Q: The target is a toad (Bufo) heart-like fatty acid-binding protein: MGDALVGTWKLTENSDDYIKFLEELGVNFTIRQAVSSLKPDEIISKNGDEWSINTLSTFKNTELKFKLDEEFDEITADGRKVKSEMTCKDGVLLQKQTWDGKECAITREVKDSRLMTTCMIGDVKCVRIYDKK

The starting nanobody, numbered sequentially, is: QVQLVESGGGSVQPGGSLRLSCVVSGYIFSVAWMGWFRQVPGKGLEWVSGITRKDDDKYYADSVKGRFTISQDNAKNTVYLQMNSLKPEDTAMYYCAAIQYDEERERLNPYWGKGTQVTVSS

Predicted structure:
Amino acid sequence: MGDALVGTWKLTENSDDYIKFLEELGVNFTIRQAVSSLKPDEIISKNGDEWSINTLSTFKNTELKFKLDEEFDEITADGRKVKSEMTCKDGVLLQKQTWDGKECAITREVKDSRLMTTCMIGDVKCVRIYDKK
Amino acid sequence: QVQLVESGGGSVQPGGSLRLSCVVSGYIFSVAWMGWFRQVPGKGLEWVSGITRKDDDKYYADSVKGRFTISQDNAKNTVYLQMNSLKPEDTAMYYCAAIQYDEERERLNPYWGKGTQVTVSS
């Protein structure tokens, strides 16, 4: 369940809507321009029922450790303190983040051997594509 | 604690070239991204170009692609913007910016220079 997601992935495509997504998150103008220019790595792994997502970025490396269907605390790279919960259905890993009465969603799935990440807040949707490194 | 000083602005005819420089000093250890922004009188700031310090990845706004080139010399703590094929629309105050990761506060800190004027007169 979700084993296709496991691997080391490099961001290779970023839709223009990512800046709009960051703006809806409340990210500072200068910071959202800089962040949208980056091409981070994502390392996704599983050990039993524990998942790990490590993001290697120019500014900050982050690590999420989680079990499916269990809420956890996360400090995002842009500095939000959120409650996160991960679910996995039909090979799609869904991350829901909630904070301050707001919510956003991030889905991760492998299509055509590429990691497709979709970020959504309100009516704003962006797609980011990673390739196997 | 990070200071940025731009230079290289001036007046040039359409089709001309200028090279801007931005020297970064102070506590630069965790500065990971530098970029150029510009402001046309009476309008908001517009991002022009950015560069990652470690990986030397370079990015450009669509309005300047093919005409401007960002580069860096980390030995001199300097970022450059080579501006070719200049147009009257490129007339603006150009600002250098840097982004530092503040480990103590777990947040990103942007820093700005005071700007250098570029004027492209027809």

A: Every structure and binding effect here is computed, not measured in an experiment.

Q: What does Y101R/E106D/L108Y/P110A do? In the binder's CDR3, Tyr101 hydrogen-bonds to target Lys60, Glu106 grazes Lys60 and Ile75, Leu108 rests on Ile31 and Phe59, and Pro110 meets Thr30.

A: It is predicted to diminish binding sharply. No reliable pose emerges, so contacts cannot explain the loss, though arginine might repel target Lys60.

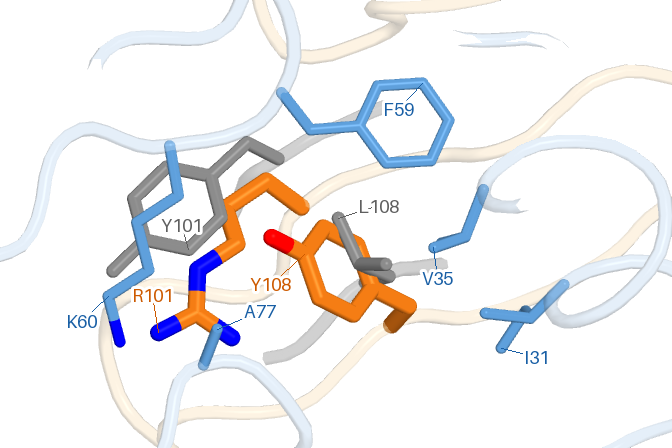
L108Y and Y101R near target Ile31, Phe59 and Lys60, with old side chains gray, new ones orange and target residues blue. In every panel, a dashed line is a polar contact in that particular model; a bond that most other predictions lack is treated as absent in the text.

Q: What about Y59K/I99W/Y101D/L108F? Binder Tyr59, in CDR2, hydrogen-bonds to the target's Ser37 backbone, while Ile99 nestles among target Thr30, Ile31, Ala34 and Phe59.

A: Predicted affinity is far lower, with no dependable pose. Two enlarged side chains may crowd the same hydrophobic patch.

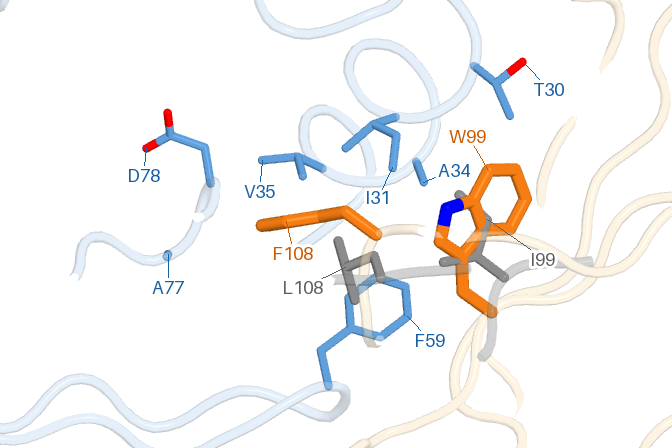
L108F and I99W near target Thr30, Ile31, Ala34 and Phe59.

Q: How does A32T/Y59R/Y101H/L108W fare? Ala32, in CDR1, touches target Thr58 and Phe59.

A: It underperforms badly in silico. Binder Trp108 reaches additional target residues, Lys60 and Ala77, and Arg59 bonds to the Gln33 backbone, but His101 gives up Lys60 and Thr32 leaves Thr58. A bigger side chain can touch more without fitting better.

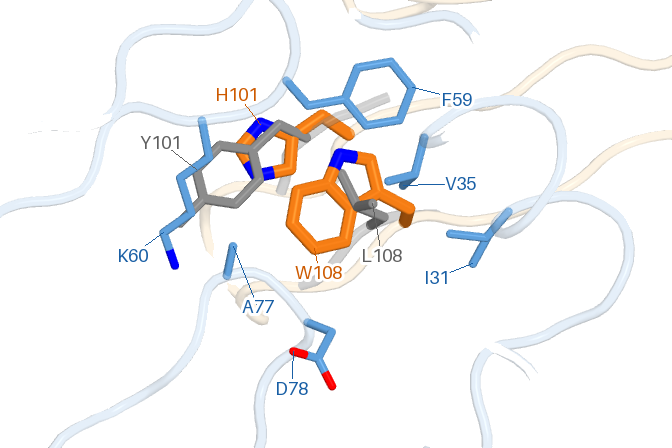
L108W and Y101H near target Ile31, Phe59, Lys60 and Ala77.

Q: And W33E/D55E/I99S/E106N? Binder Trp33 lies against target Ala34 and Phe59 and hydrogen-bonds to Ser37; Asp55 only brushes Thr58.

A: Predicted affinity falls steeply, and the docking is uncertain. Polar replacements at binder positions 33 and 99 probably strip hydrophobic cover from target Phe59.

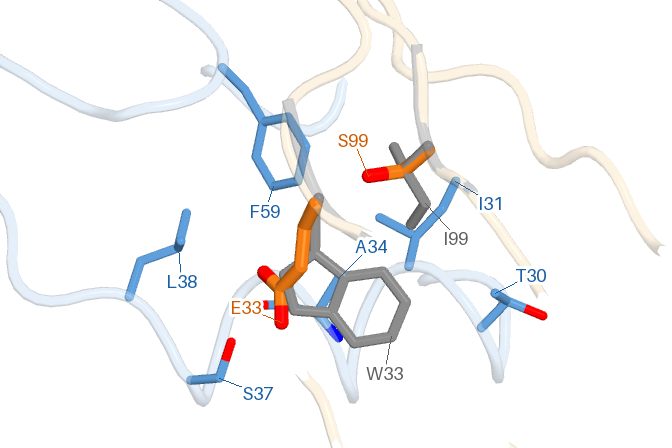
W33E and I99S, overlaid on the incumbent's pose, near target Ile31, Ala34, Ser37 and Phe59.

Q: Y59T/E106Y changes the binder's hydrogen-bond partner for target Ser37 and its light contact with Lys60. What happens?

A: Predicted affinity is about the same, and the starting design remains the incumbent. Binder Thr59 touches Ser37 without the bond, and Tyr106 leans on Lys60. Either that bond matters little or the changes offset each other.

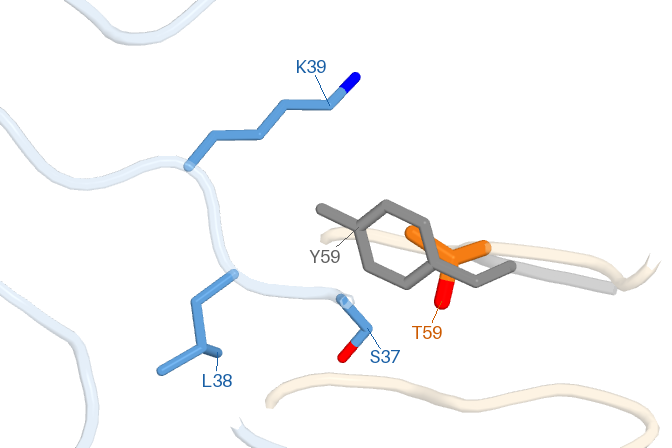
Y59T near target Ser37, Leu38 and Lys39.

Q: What of W33F/A97K? Besides the tryptophan over target Phe59, it replaces binder Ala97, which skims Thr30.

A: The variant heavily underperforms in silico and finds no convincing pose. Phenylalanine lacks tryptophan's hydrogen-bond donor, and a long, charged lysine may not fit where alanine sat.

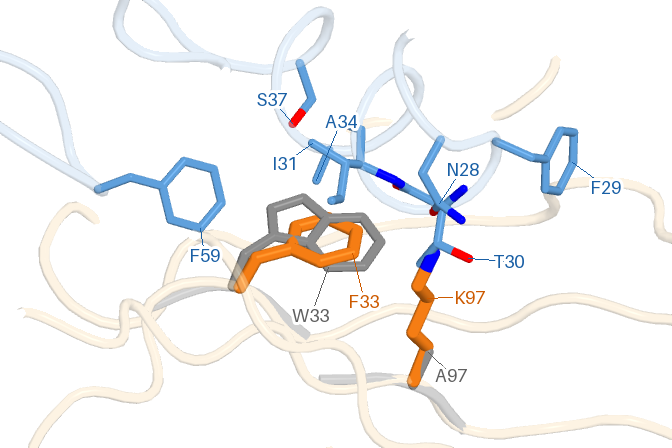
W33F and A97K, overlaid on the incumbent's pose, near target Thr30, Ala34, Ser37 and Phe59.

Q: How about T52N/A97N/I99M/E106D? Binder Thr52 lightly touches target Leu38 and Thr58; of the four, only Ile99 makes close contact.

A: These mutations are predicted to diminish binding greatly. Without a trustworthy pose, the cause stays open.

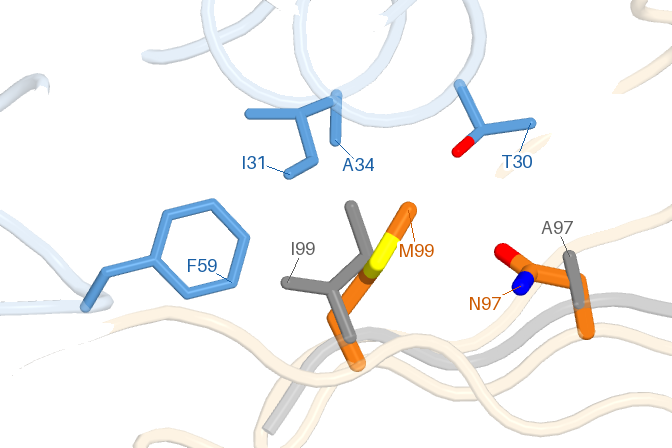
I99M and A97N near target Thr30, Ile31, Ala34 and Phe59.

Q: Y59S/I99M/E106H/P110L alters binder residues facing target Ser37, Phe59, Lys60 and Thr30. What follows?

A: It performs on a par with the incumbent in silico and is not kept. Binder Met99 retains all of isoleucine's partners, Leu110 keeps Thr30, His106 meets Ile75, and Ser59 nearly leaves Ser37. A salt bridge from binder Glu103 to target Lys60 replaces Tyr101's hydrogen bond. Methionine is tolerable here, so it probably does not explain the previous loss alone.

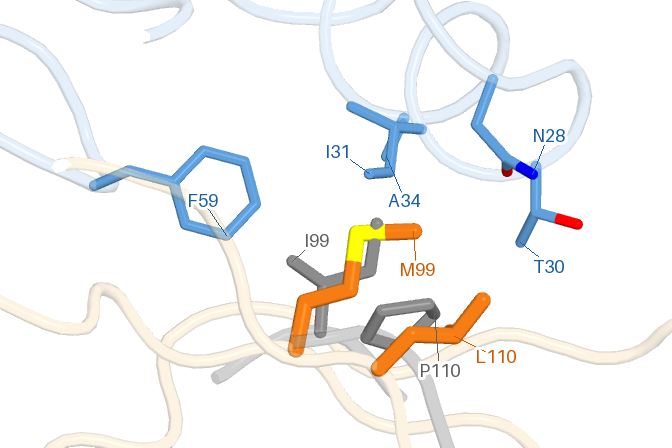
I99M and P110L near target Thr30, Ile31, Ala34 and Phe59.

Q: What does N109K/P110D do? Binder Asn109 has no stable contact, and Pro110 sits against target Thr30.

A: It outperforms the starting design in silico and becomes the incumbent. Binder Asp110 hydrogen-bonds to target Asn28 and Thr30 and touches Ile31, which Lys109 only grazes. Glu103 again takes over from Tyr101 in bonding to Lys60, and Glu106 settles on Ile75. Aspartate often suits the start of a helix, as here, making it the likelier contributor, though neither mutation appears alone.

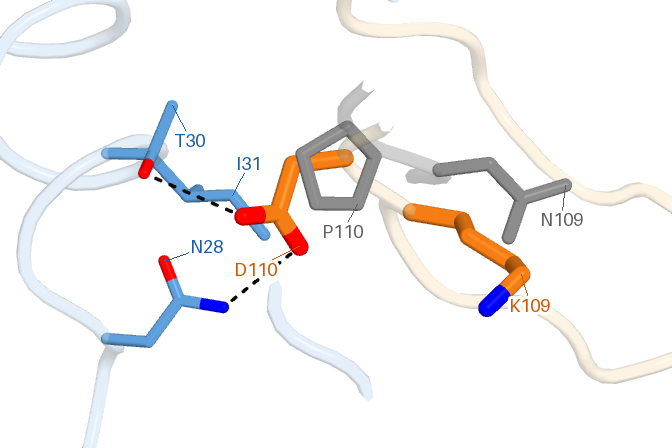
P110D and N109K near target Asn28, Thr30 and Ile31.

Q: And Y59E/Y101Q/E103Q/K109L? Binder Tyr101 and Glu103 both engage target Lys60, Tyr59 touches Ser37, and Lys109 brushes Ile31.

A: Predicted affinity is lower. Binder Glu59 gains a salt bridge to target Lys39 and Gln101 bonds to the Phe59 backbone, but Gln103 and Leu109 hold nothing steadily. Abandoning Lys60 plausibly costs more than the new bonds repay.

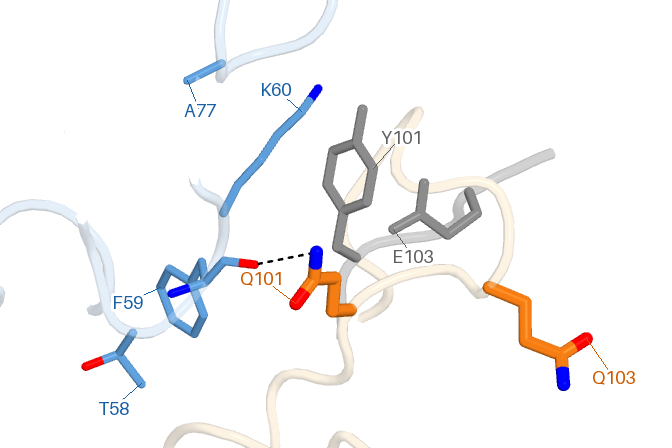
Y101Q and E103Q near target Phe59 and Lys60.

Q: I99L/L108N changes two binder residues that share target Ile31 and Phe59. How does it fare?

A: It is predicted to diminish binding substantially. Both replacements keep those partners, but the binder's Glu103 salt bridge and Glu106 contact disappear. Polar asparagine probably suits this greasy surface poorly, though leucine's different branching may also matter.

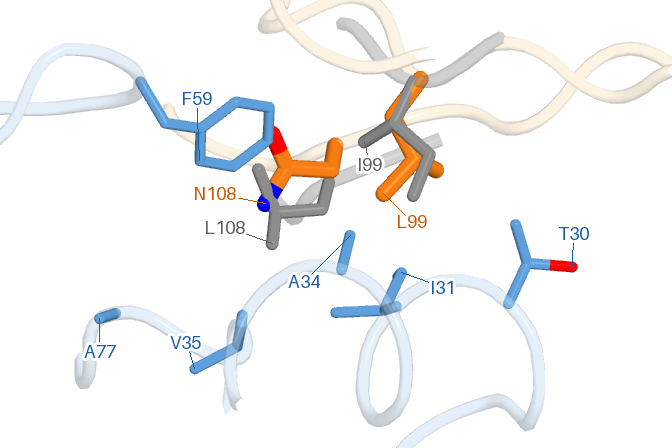
I99L and L108N near target Ile31, Ala34 and Phe59.

Q: What about Y59N/L108S, replacing the binder's tyrosine on target Ser37 and leucine on Ile31 and Phe59?

A: It underperforms by a wide margin in silico. Binder Ser108 loses Phe59 and the Glu103 salt bridge breaks, despite new hydrogen bonds from Asp55 to target Thr58 and Tyr101 to Lys60. Since earlier variants tolerate small polar residues at binder position 59, losing leucine is the likelier cause.

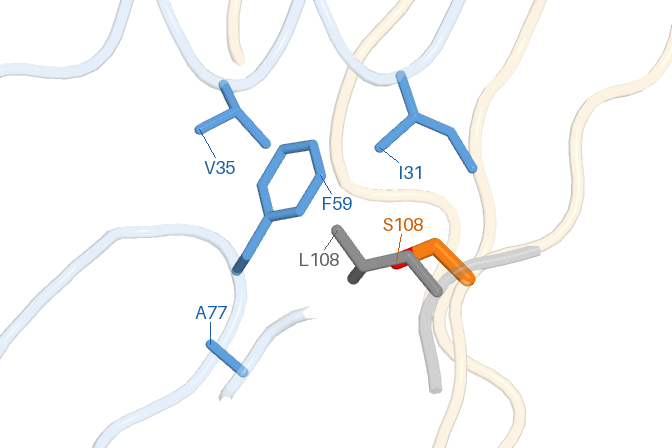
L108S near target Ile31, Val35, Phe59 and Ala77.

Q: What happens with W33Y/T52I/I99V/R105E? Binder Trp33 covers target Ala34 and Phe59, Thr52 meets Thr58, Ile99 touches Thr30, Ile31 and Phe59, and Arg105 has no lasting partner.

A: This set is predicted to boost binding and becomes the incumbent. Binder Tyr33 keeps tryptophan's contacts, Ile52 adds target Ser37, Val99 adds Ala34, and Glu105 stays free. Elsewhere, Trp47 reaches target Phe29, Tyr101 reaches Ala77, and Leu108 forms a backbone-to-backbone hydrogen bond with Ala77. Smaller side chains at 33 and 99 may allow closer seating, but no single mutation can be credited.

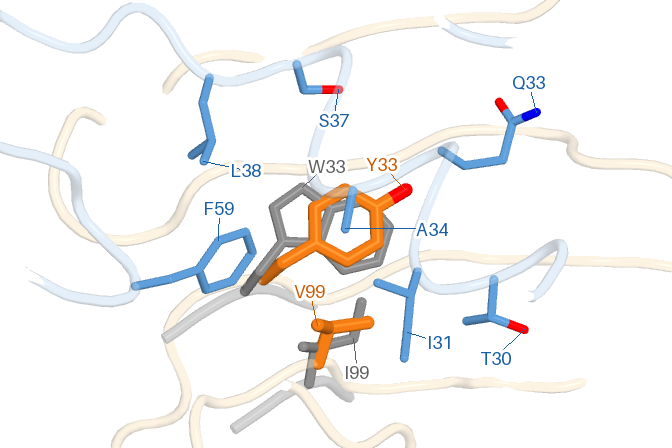
I99V and W33Y near target Thr30, Ile31, Ala34 and Phe59.

Q: And Y33W/Y101R/R107F/D110N? Binder Tyr33 covers target Ala34 and Phe59, Tyr101 touches Lys60 and Ala77, Arg107 skims the Ala77 loop, and Asp110 bonds to Asn28 and Thr30.

A: Predicted affinity is much lower. Binder Trp33 bonds to target Ser37 and Phe107 remains peripheral, but Asn110 loses the Thr30 bond, Arg101 loses Ala77, and the Glu103 salt bridge goes. Removing a negative charge at the helix and adding a positive one beside Lys60 may both hurt.

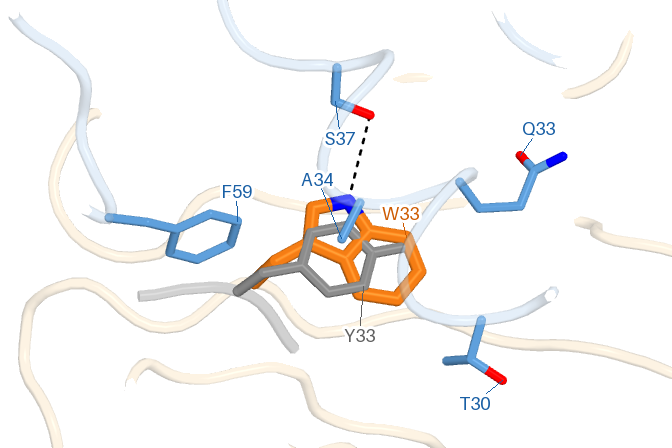
Y33W near target Gln33, Ala34, Ser37 and Phe59.

Q: How does A32I/I52L do? Binder Ala32 touches target Phe59, and Ile52 spans Ser37 and Thr58.

A: It underperforms the incumbent in silico. Binder Ile32 adds target Thr58, while Leu52 trades Thr58 for Leu38. These contacts do not clearly explain the decline.

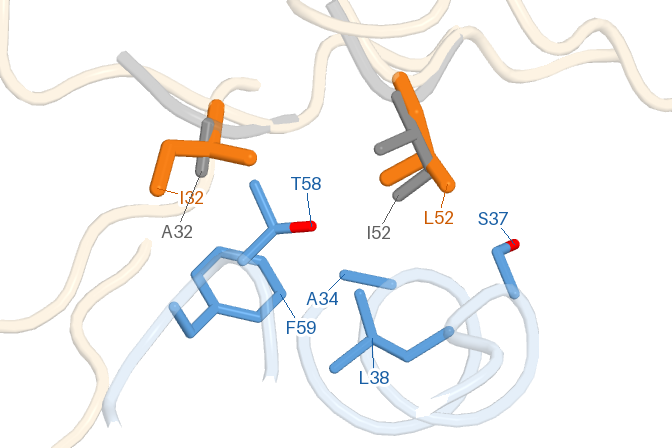
I52L and A32I near target Ser37, Leu38, Thr58 and Phe59.

Q: What of V99F/Y101F? Binder Val99 sits between the target helix and Phe59, and Tyr101 rests on Lys60 and Ala77.

A: The pair is predicted to diminish binding severely. Binder Phe99 keeps valine's partners and Phe101 shifts from Ala77 to Phe59, while the Leu108 bond to Ala77 and the Asp110 bond to Asn28 vanish. A ring at 99 may wedge the surfaces apart, although the missing tyrosine hydroxyl could contribute.

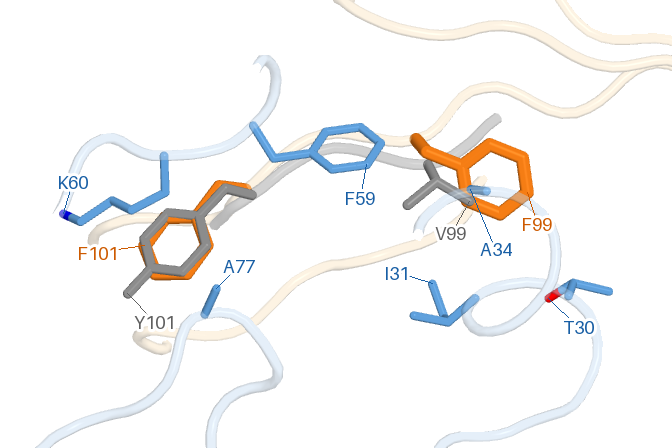
V99F and Y101F near target Ile31, Ala34, Phe59, Lys60 and Ala77.

Q: Y33F/E106Q/L108M/D110S changes binder residues on target Phe59, Ile75, Ile31 and Asn28. What is the result?

A: Predicted affinity ends up far lower. Binder Phe33 and Met108 keep their hydrophobic contacts, but the Ala77 backbone bond goes, Ser110 loses both of aspartate's hydrogen bonds, and Gln106 loosens from Ile75. Hydrophobic contact alone seems insufficient.

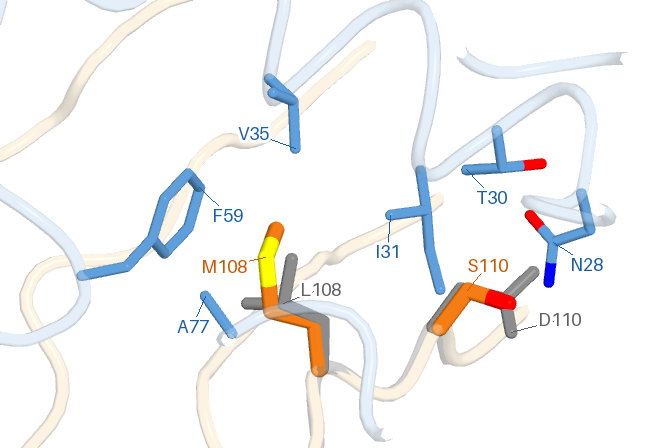
L108M and D110S near target Asn28, Thr30, Ile31, Phe59 and Ala77.

Q: And Y33L/R107P? Binder Tyr33 lies on target Ala34 and Phe59, while Arg107 grazes Ala77, Asp78 and Gly79.

A: It strongly underperforms in silico, with no credible pose. Leucine lacks the broad aromatic face, and proline may distort the backbone beside binder Leu108.

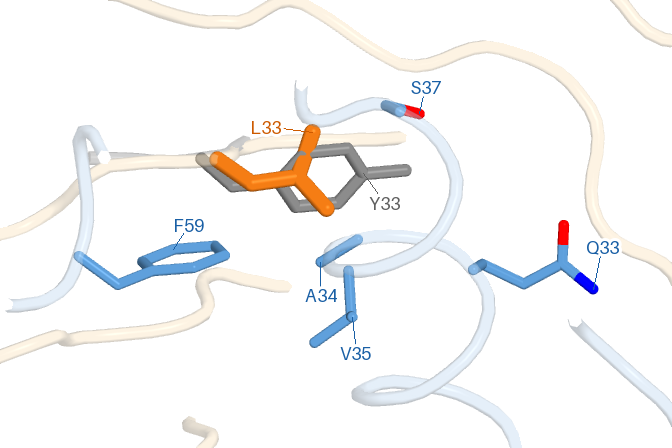
Y33L, overlaid on the incumbent's pose, near target Ala34, Ser37 and Phe59.

Q: Which design comes out best overall?

A: The one carrying W33Y/T52I/I99V/R105E/N109K/P110D, with a confidently modelled interface and much higher predicted affinity than the start: QVQLVESGGGSVQPGGSLRLSCVVSGYIFSVAYMGWFRQVPGKGLEWVSGIIRKDDDKYYADSVKGRFTISQDNAKNTVYLQMNSLKPEDTAMYYCAAVQYDEEEERLKDYWGKGTQVTVSS

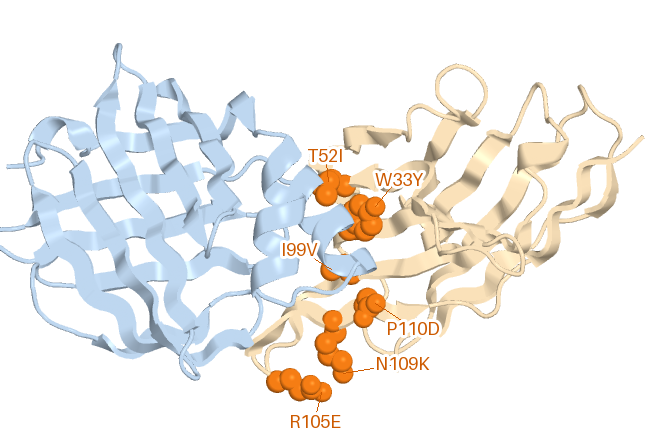
The final complex, with the target pale blue, the binder pale orange and side chains changed from the start as orange spheres.

Q: What does this target want from a binder?

A: The predictions favor snug hydrophobic cover of target Ile31, Ala34 and Phe59: on the binder, tyrosine or tryptophan at 33, a modest aliphatic residue such as valine at 99, and leucine at 108. Framework Phe37, Leu45, Trp47 and Trp112, never varied, cover target Phe29, Thr30 and Gln33. Around that core, they favor binder Asp110 bonding to target Asn28 and Thr30, Tyr101 and Glu103 engaging Lys60, and Ile52 spanning Ser37 and Thr58. Binder positions 59 and 106 look more forgiving.

They disfavor rings at binder position 99, polar or aromatic replacements for Leu108, non-aromatic residues or phenylalanine at 33, and positive charge at 101. Because mutations always come in groups, each preference is an inference.